Side-chain replacements in a minibinder against an Actinomadura TetR-family regulator

A binder for this site on a TetR-family transcriptional regulator from Actinomadura had to meet two kinds of surface at once. The target's helices presented small and branched hydrophobic side chains, interspersed with arginines and glutamates whose charges are costly to remove from water without a partner. Variants of a 77-residue minibinder were compared at this site, each against the best design up to that step, here called the parent sequence. All structures were predicted, and every binding outcome was computed from the modelled interface rather than measured.

Target sequence: MESTGGLREHKGELREGEPRESGRPGAAGGRPGPAAGWPEPRGGLRERKKEATRRALHEAAMRLSVEHGLDEVTVEAIADAAGVSRRTFSNYFGGKEEALLYSGEQRMRALLEIFPTRPEDESSWTALQATWRLVHERFGDLDPQWAAQVRLARNHPSVLARQLAHYAEFERALTELIAERDGVPSAGLRHRVMAGAFMTALRIASVIWTEERSTRSLAEVVEETLAEISREYR

Starting binder sequence: SEEVARKALSYLNGIPFFAKQGKDQLKNAKKAIEEVLENGATEASIKEIKRALRAASILFRWAADELEDLKEFLKAN

Predicted complex (target, then binder):
Amino acid sequence: MESTGGLREHKGELREGEPRESGRPGAAGGRPGPAAGWPEPRGGLRERKKEATRRALHEAAMRLSVEHGLDEVTVEAIADAAGVSRRTFSNYFGGKEEALLYSGEQRMRALLEIFPTRPEDESSWTALQATWRLVHERFGDLDPQWAAQVRLARNHPSVLARQLAHYAEFERALTELIAERDGVPSAGLRHRVMAGAFMTALRIASVIWTEERSTRSLAEVVEETLAEISREYR
Amino acid sequence: SEEVARKALSYLNGIPFFAKQGKDQLKNAKKAIEEVLENGATEASIKEIKRALRAASILFRWAADELEDLKEFLKAN
């Protein structure tokens, strides 16, 4: 059964070749002016339809890559499987590797979105951990394909390279948010190291989780890794 | 199938979790507004109101998005 997002109206939204979503971390983290100090609306029919298309392309890319091997998968095949043109694919993703990394990108965007709303009496490190738990609750139980995505990145240099670029973009955005939370005009060493350490823990946890063949939950491995990175090495 | 049912239950567990978190943030915003009425506005009290309302807005949207995702999942299966 197919759905167009549950709404019957598409006026003003139905142009083929919708512009690409910005894949950059921090797109939602821009500094608001005084009139924009209130939370901005998220979503709407048009945004939900764009996200549904991205998800369909991601799912097609994942399925075809698992079934045939990533090297045998073309952008044309992915687009066909999702019921859109190659041009439509290109409006959303720069290539098949980006389509594979969509769910990881969603998690990173969600982290950047909710982190600034953590209570000010939490340390930034505690706030990061609480943020990750909220994001994992949203996505971890609802994305049983996560292990497959992690393995594709580990086994394909082109996917890994794209993933590392996304991690670097996320790390820079997170660094700015930590500095903003600390009330300083620009990020310094402390903020960069904290963001880098957090990202390193998440990356290592994902690798270990895949090597253990997902016998523990990802959450258990992440919690252990975050505890370990917080220890004083002697 | 069992796999479909397990995923549907996962959605149904997440939706109330985020809705409750959003409701708790509305309570925080209400408490901060009550303090403004009693003691007057401060920079700190205004910042807390904005923080809590932004948090609630995001959390309710997450709950609503999960509900729509569940509806789409069930239509597809």
């Amino acid at each position: 059964m197919e759905s167009t997002g549950g709404l019957r109206e598409h006026k003003g939204e139905l142009r083929e070749g919708e512009p690409r979503e910005s894949g950059r971390p921090g797109a939602a983290g821009g500094r608001p002016g005084p009139a924009a100090g209130w939370p901005e609306p998220r979503g709407g029919l048009r945004e939900r339809k764009k996200e549904a298309t991205r998800r369909a392309l991601h799912e097609a890319a994942m399925r075809l890559s698992v079934e045939h091997g990533l090297d045998e998968v073309t952008v044309e095949a992915i687009a066909d499987a999702a019921g859109v043109s190659r041009r439509t694919f290109s409006n959303y993703f720069g290539g098949k590797e980006e389509a594979l990394l969509y769910s990881g990108e969603q998690r990173m965007r969600a982290l950047l979105e909710i982190f600034p709303t953590r209570p000010e009496d939490e340390s930034s490190w505690t706030a990061l951990q609480a943020t990750w738990r909220l994001v994992h609750e949203r996505f971890g139980d609802l994305d049983p394909q996560w292990a497959a995505q992690v393995r594709l990145a580990r086994n394909h240099p082109s996917v890994l390279a794209r993933q590392l670029a996304h991690y670097a973009e996320f790390e820079r955005a997170l660094t700015e948010l930590i500095a903003e939370r600390d009330g300083v005009p620009s990020a310094g060493l402390r903020h960069r190291v904290m963001a880098g350490a957090f990202m390193t823990a998440l990356r290592i946890a994902s690798v270990i989780w895949t090597e253990e063949r997902s016998t523990r939950s990802l959450a258990e491995v992440v919690e252990e890794t975050l505890a370990e990175i917080s220890r004083e090495y002697r | 199938s069992e796999e479909v049912a397990r995923k549907a239950l996962s959605y149904l567990n997440g939706i109330p979790f985020f809705a409750k978190q959003g409701k708790d943030q509305l309570k925080n915003a209400k408490k901060a507004i009550e303090e403004v009425l009693e003691n007057g506005a401060t920079e700190a009290s205004i910042k807390e109101i904005k923080r809590a309302l932004r948090a609630a807005s995001i959390l309710f949207r997450w709950a609503a998005d999960e509900l729509e995702d569940l509806k789409e999942f069930l239509k597809a299966n």

In the starting model, the binder's second helix laid Ala55, Ile58, Leu59 and Trp62 against the target, with basic residues toward one end and acidic residues toward the other. Its first helix contributed Phe17 and Phe18, near target Glu137.

In step 1, the variant combining Lys50 to Met, Ser57 to Phe, Glu68 to Gly and Ala76 to Gly had lower predicted affinity than the starting sequence. Of these second-helix positions, only Glu68 had made steady contact, with target Arg48. Gly68 hardly reached that residue, and the binder shifted. The glycines may also have destabilized the helix, although no replacement was tested alone.

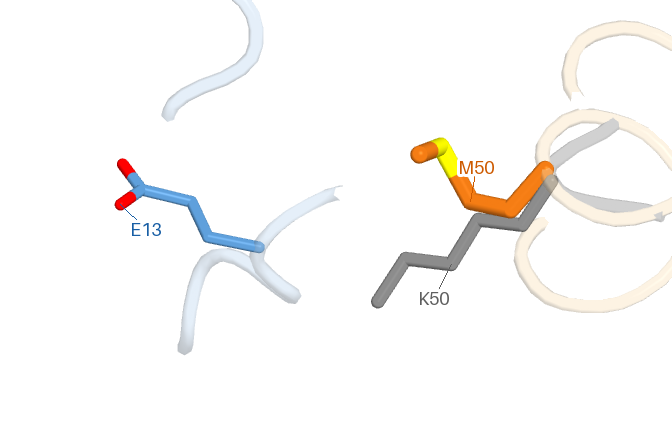
Lys50 to Met near target Glu13, with the earlier binder overlaid on the new pose (old side chain gray, new side chain orange, target residues blue). Dashes in these pictures mark polar contacts in a single prediction; only those that persist from model to model count as bonds in the text.

In step 2, Lys7 to Val, Tyr11 to Ile, Leu53 to Phe and Trp62 to Val together appeared to compromise predicted binding severely. The variant could not be placed reliably on the target. Only Trp62 had been at the interface, where it lay against target Ala110, Ile114, Leu134, Val135 and Arg138 and hydrogen-bonded to Glu113. Valine was probably too small to cover the surface spanned by the indole ring.

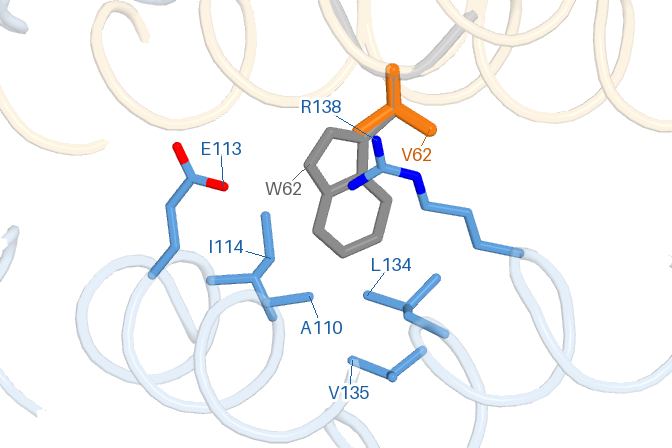
Trp62 to Val, overlaid on the earlier pose, with target Ala110, Glu113, Ile114, Leu134, Val135 and Arg138.

In step 3, grafting Glu66 to Lys onto the parent sequence improved its modelled grip. The second-helix glutamate had formed a salt bridge with target Arg138, whereas the lysine hydrogen-bonded to the backbone of target Glu137 and Arg138. These residues lay near the end of a helix, where exposed carbonyls plausibly suited a positive donor. The binder shifted, and its Trp62 lost the hydrogen bond to target Glu113. Lys66 was carried forward.

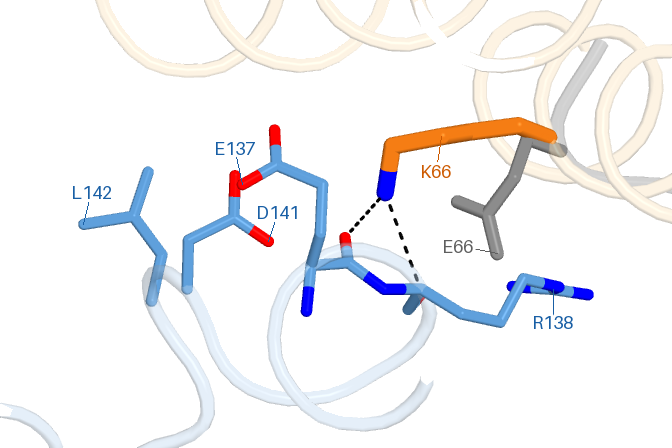
Glu66 to Lys, with target Glu137, Arg138, Asp141 and Leu142.

In step 4, Ser10 to Arg, Arg51 to His, Arg61 to Trp and Trp62 to Gln yielded a far looser predicted binder, with no dependable binding mode. Binder Arg51 had hydrogen-bonded to the backbone of target Thr117, and binder Arg61 had paired with target Glu113, while Ser10 had no regular partner. Removing both arginines along with the tryptophan probably sacrificed polar and hydrophobic anchors together.

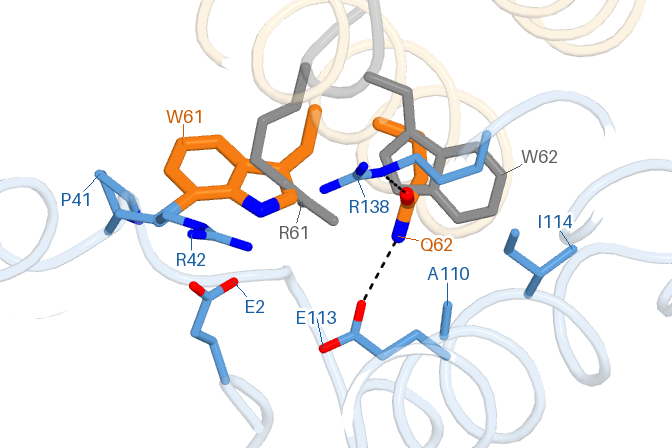
Trp62 to Gln and Arg61 to Trp, with target residues including Ala110, Glu113, Ile114 and Arg138.

In step 5, with Phe18 to Tyr and Lys50 to Arg introduced, the parent sequence was expected to remain the better binder. Tyr18 kept the contacts with target Glu137 and Arg138 and added hydrogen bonds to the backbone of Leu134 and Arg138, while binder position 50 stayed off the interface. The contacts did not explain the loss, though the new bonds may not have repaid the cost of desolvating a hydroxyl.

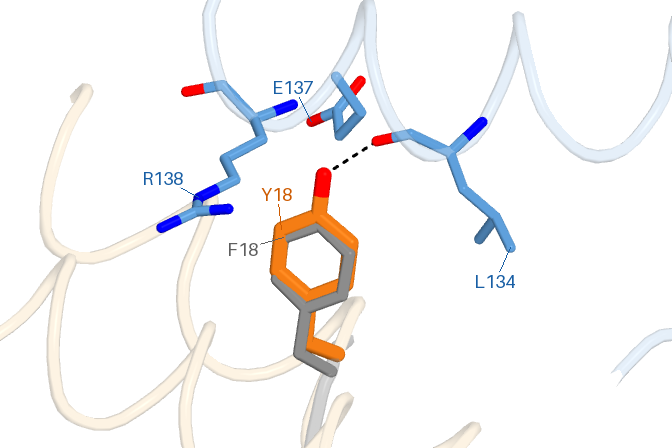
Phe18 to Tyr, with target Leu134, Glu137 and Arg138.

In step 6, the variant carrying Phe18 to Leu and Leu59 to Tyr had higher computed affinity. Leu18 still rested against target Glu137 and Arg138. Tyr59 retained the contact with target Ile114, reached Leu134 and hydrogen-bonded to Arg118. Binder Gln21 also met target Leu134, while binder Asp65 lost its salt bridge to target Arg138. Fuller coverage of the target leucine may have helped, but neither replacement could be credited separately. Both entered the parent sequence.

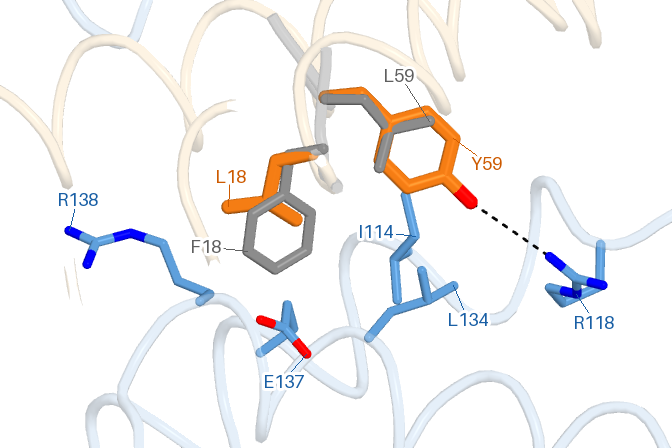
Phe18 to Leu and Leu59 to Tyr, with target Ile114, Arg118, Leu134, Glu137 and Arg138.

In step 7, Arg51 to Gln with Lys66 to Tyr was predicted to impair binding greatly, and the variant's position on the target was uncertain. Both original side chains had donated hydrogen bonds to the target backbone, the arginine at Thr117 and the lysine at Glu137 and Arg138. Neutral donors of different shape apparently could not stand in for this long, positively charged pair.

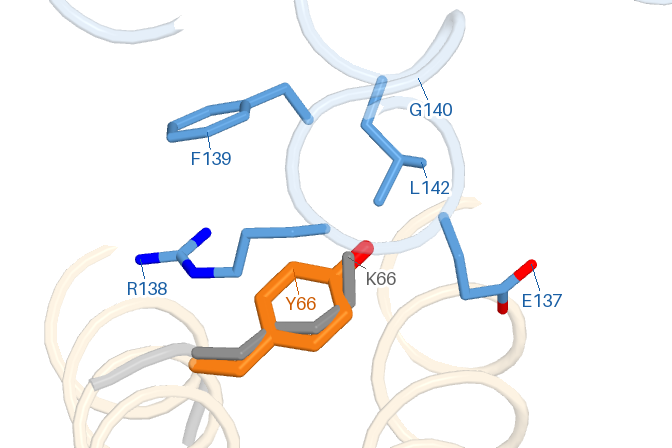
Lys66 to Tyr, with target Glu137, Arg138, Phe139, Gly140 and Leu142.

In step 8, adding Ala55 to Met and Glu68 to Asp greatly loosened the modelled grip. Binder Met55 touched target Thr117 as the alanine had, but binder Tyr59 lost contact with target Ile114. Neither residue at binder position 68 engaged the target steadily. The larger side chain at position 55 may therefore have propped the helix away from the hydrophobic patch.

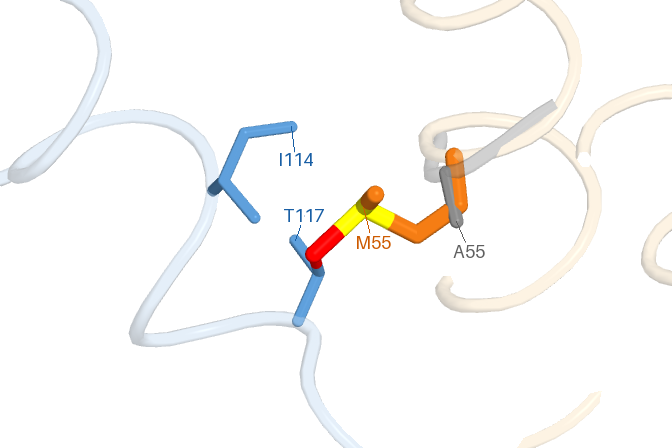
Ala55 to Met, with the earlier binder overlaid on the new pose beside target Ile114 and Thr117.

In step 9, Gln21 to Glu, applied alone, yielded a looser predicted binder. This first-helix position remained against target Leu134, and binder Lys66 gained packing against target Arg138. The contacts offered no clear cause, although placing a charge beside a leucine may have carried a desolvation penalty.

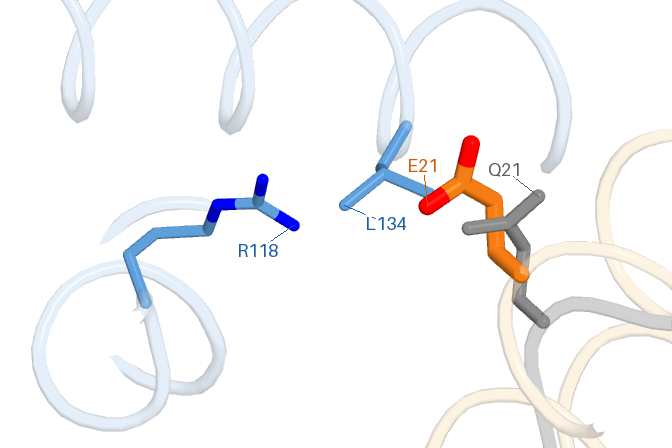
Gln21 to Glu, with target Arg118 and Leu134.

In step 10, Ala55 to Lys and Lys66 to Gly left the parent sequence the better predicted binder by a wide margin. No trustworthy arrangement of the complex emerged. Glycine had no side chain to reach the backbone of target Glu137 and Arg138, and the new lysine put bulk and charge where alanine had met target Thr117. Either change could have been responsible.

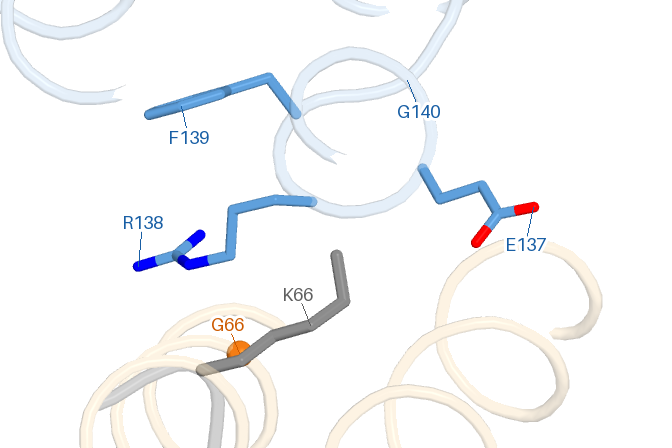
Lys66 to Gly, with target Glu137, Arg138, Phe139 and Gly140.

In step 11, the variant with Lys47 to Arg, Arg51 to Phe, Ile58 to Asp and Glu68 to Gln had much lower computed affinity and no well-defined placement. Phenylalanine could not reproduce the arginine's hydrogen bond to target Thr117. Binder Ile58 had lain against target Glu113 and Ile114, so aspartate there probably exchanged hydrophobic contact for charge repulsion. The other replacements seemed milder, since position 47 kept its charge and Glu68 had lacked a steady partner.

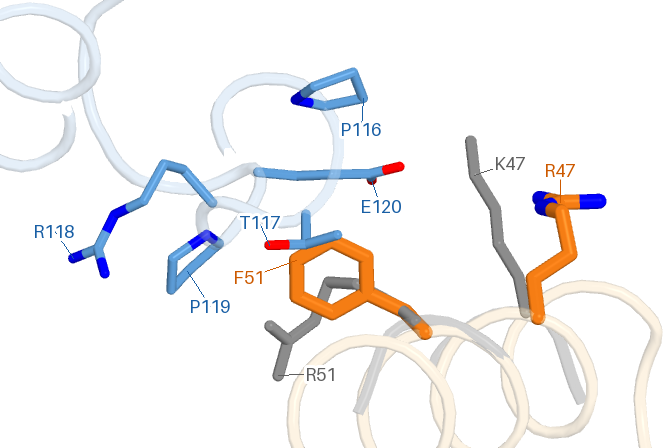
Arg51 to Phe and Lys47 to Arg, overlaid on the earlier pose, with target Pro116 through Glu120.

In step 12, Gln25 to Glu appeared neutral for predicted binding. Neither side chain at this first-helix position made lasting contact with the target, which plausibly left the new charge in water. The replacement was not retained.

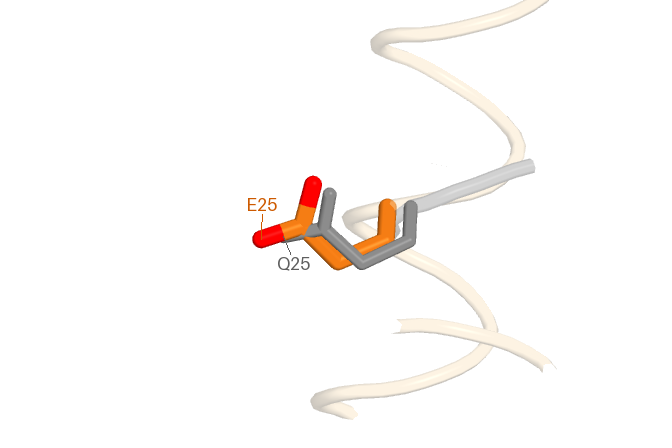
Gln25 to Glu, with no target residue close enough to be drawn.

In step 13, introducing Lys47 to Glu and Arg51 to Ser sharply weakened the modelled grip. The charge reversal removed the salt bridge to target Glu120, and the short serine only grazed target Thr117, without the backbone hydrogen bond. The binder moved, its Arg54 left target Thr117, and its Lys66 lost the bond to target Arg138. The basic end of the second helix thus seemed to help position the whole interface.

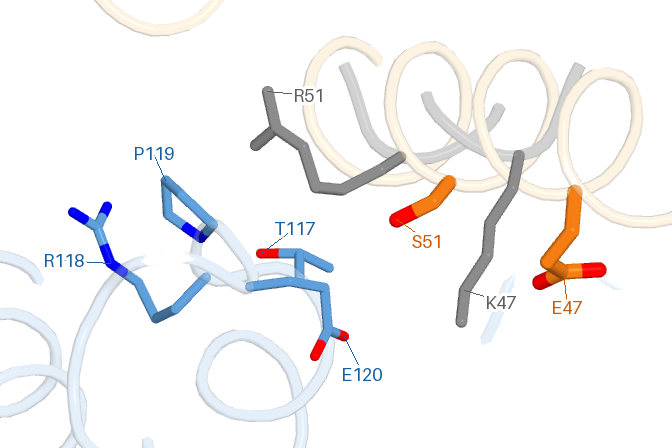
Arg51 to Ser and Lys47 to Glu, with target Thr117, Arg118, Pro119 and Glu120.

In step 14, a variant with Gln21 to Met, Arg61 to Lys, Asp65 to Gln and Glu68 to Asp was expected to match the parent sequence as a binder. Met21 stayed against target Leu134, Lys61 preserved the salt bridge to target Glu113, and Asp68 only brushed target Arg48. Gln65 gained a hydrogen bond to target Arg138 as binder Leu18 lost contact with it. Small gains and losses may have cancelled, and the parent sequence was kept.

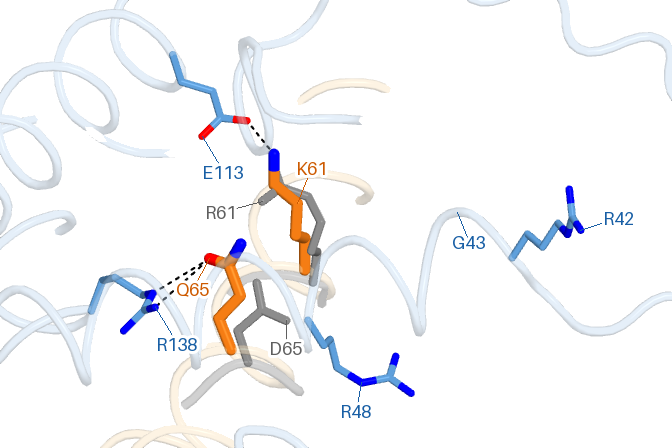
Arg61 to Lys and Asp65 to Gln, with target Arg42, Gly43, Arg48, Glu113 and Arg138.

In step 15, the variant combining Pro16 to Ile, Gln21 to Glu, Gln25 to Asn and Tyr59 to Leu had higher predicted affinity. Leu59 gave up the hydrogen bond to target Arg118 but still covered Ile114 and Leu134, and binder Glu21 remained on target Leu134. Binder Phe17 gained contact with target Arg133, and binder Lys66 packed against target Arg138. Binder positions 16 and 25 stayed off the interface, although removing proline might have let the first helix settle differently. The source of the gain was unresolved, particularly as Gln21 to Glu had been unfavorable alone. All four replacements were carried forward.

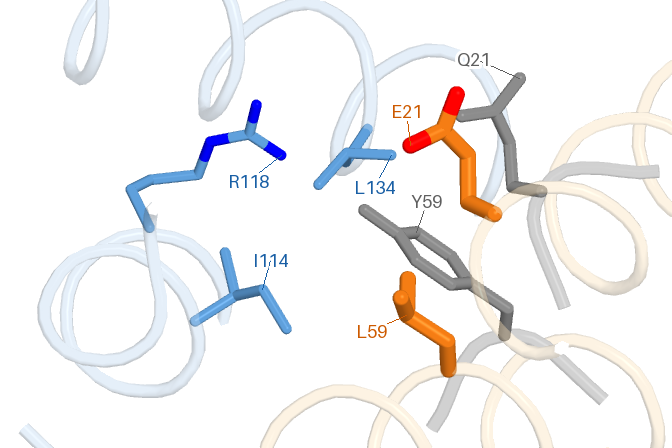
Tyr59 to Leu and Gln21 to Glu, with target Ile114, Arg118 and Leu134.

In step 16, Phe17 to Tyr with Glu68 to Asp appeared to leave computed binding unchanged and was not adopted. Tyr17 met target Arg133, Leu134 and Glu137 just as phenylalanine had, suggesting that the ring supplied the contact. The shorter Asp68 no longer reached target Arg48, at no evident net cost.

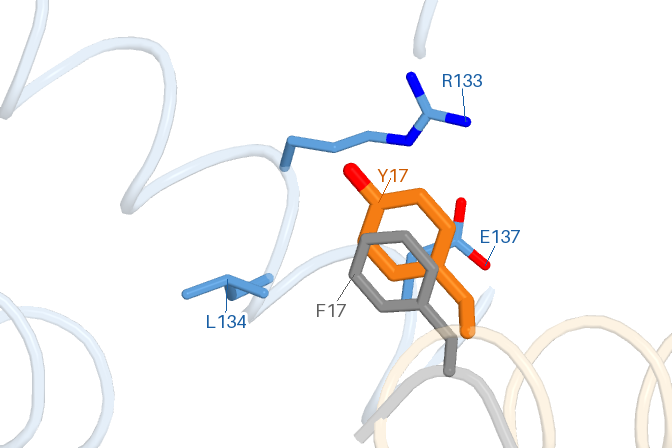
Phe17 to Tyr, with target Arg133, Leu134 and Glu137.

In step 17, grafting Arg54 to Val onto the parent sequence left its modelled grip about the same. This second-helix position exchanged contact with target Thr117 for contact with target Pro39. Unlike binder Arg51, Arg54 had supplied only packing, which may explain why its charge was dispensable. The parent sequence was retained.

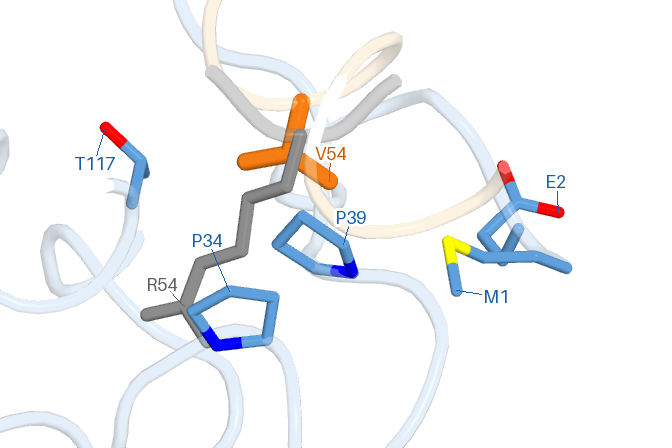
Arg54 to Val, with target residues including Pro34, Pro39 and Thr117.

In step 18, Lys23 to Leu, Lys47 to Arg, Asp65 to Glu and Asp69 to Glu yielded a binder predicted to be equivalent to the parent sequence. Arg47 maintained the salt bridge to target Glu120, and Glu69 maintained that to target Arg138. Binder position 65 switched from target Arg48 to Arg138, binder Glu68 lost contact with target Arg48, and binder position 23 remained uninvolved. Charge seemed to matter more than side-chain length at these edges, and the replacements were not kept.

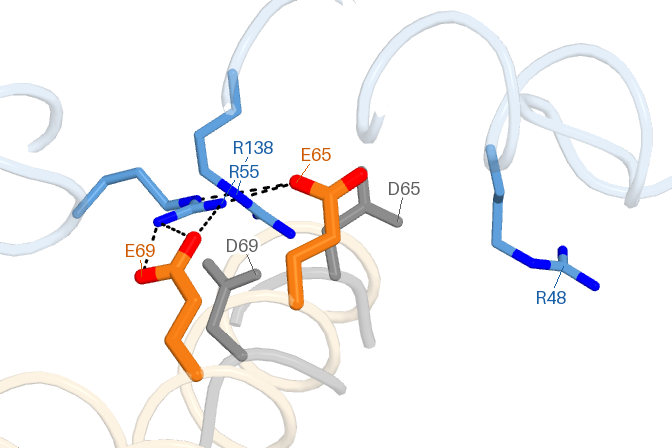
Asp69 to Glu and Asp65 to Glu, with target Arg48, Arg55 and Arg138.

The best design overall was the variant from step 15, which ranked far above the start in predicted binding and had a confidently modelled interface. It differed from the start by Pro16 to Ile, Phe18 to Leu, Gln21 to Glu, Gln25 to Asn and Glu66 to Lys.

Final binder sequence: SEEVARKALSYLNGIIFLAKEGKDNLKNAKKAIEEVLENGATEASIKEIKRALRAASILFRWAADKLEDLKEFLKAN

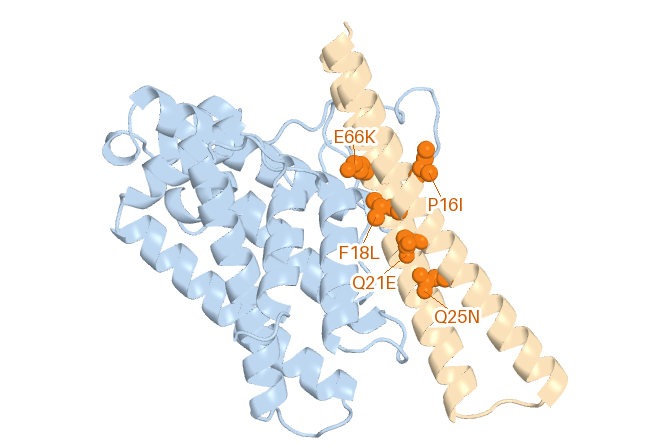
The whole final complex, with the target pale blue, the binder pale orange and the side chains that differ from the start shown as orange spheres.

The predictions favored a hydrophobic center, with binder Trp62, Ile58 and Leu59 covering the patch around target Ile114 and Leu134, and a small residue at binder position 55 against target Thr117. On the first helix, an aromatic ring at position 17 and leucine at 18 extended that surface. Long, positive donors flanked the center, with binder Arg51 reaching the backbone of target Thr117 and binder Lys66 that of target Glu137 and Arg138. Only the benefit of Lys66 was isolated by a single replacement. The favored designs also kept basic residues at binder positions 47 and 61, opposite target Glu120 and Glu113, and acidic residues such as binder Asp69 and Glu72 near target Arg138, Arg48 and Arg55.

Binder positions 54, 65 and 68 tolerated some variation. Glu21, although present in the best design, was disfavored on its own. On the evidence of combined replacements, the predictions argued against shrinking Trp62, enlarging Ala55, placing tyrosine at position 18 or an acid at 47 or 58, putting glycine in the second helix, and removing the positive donors at 51 and 66.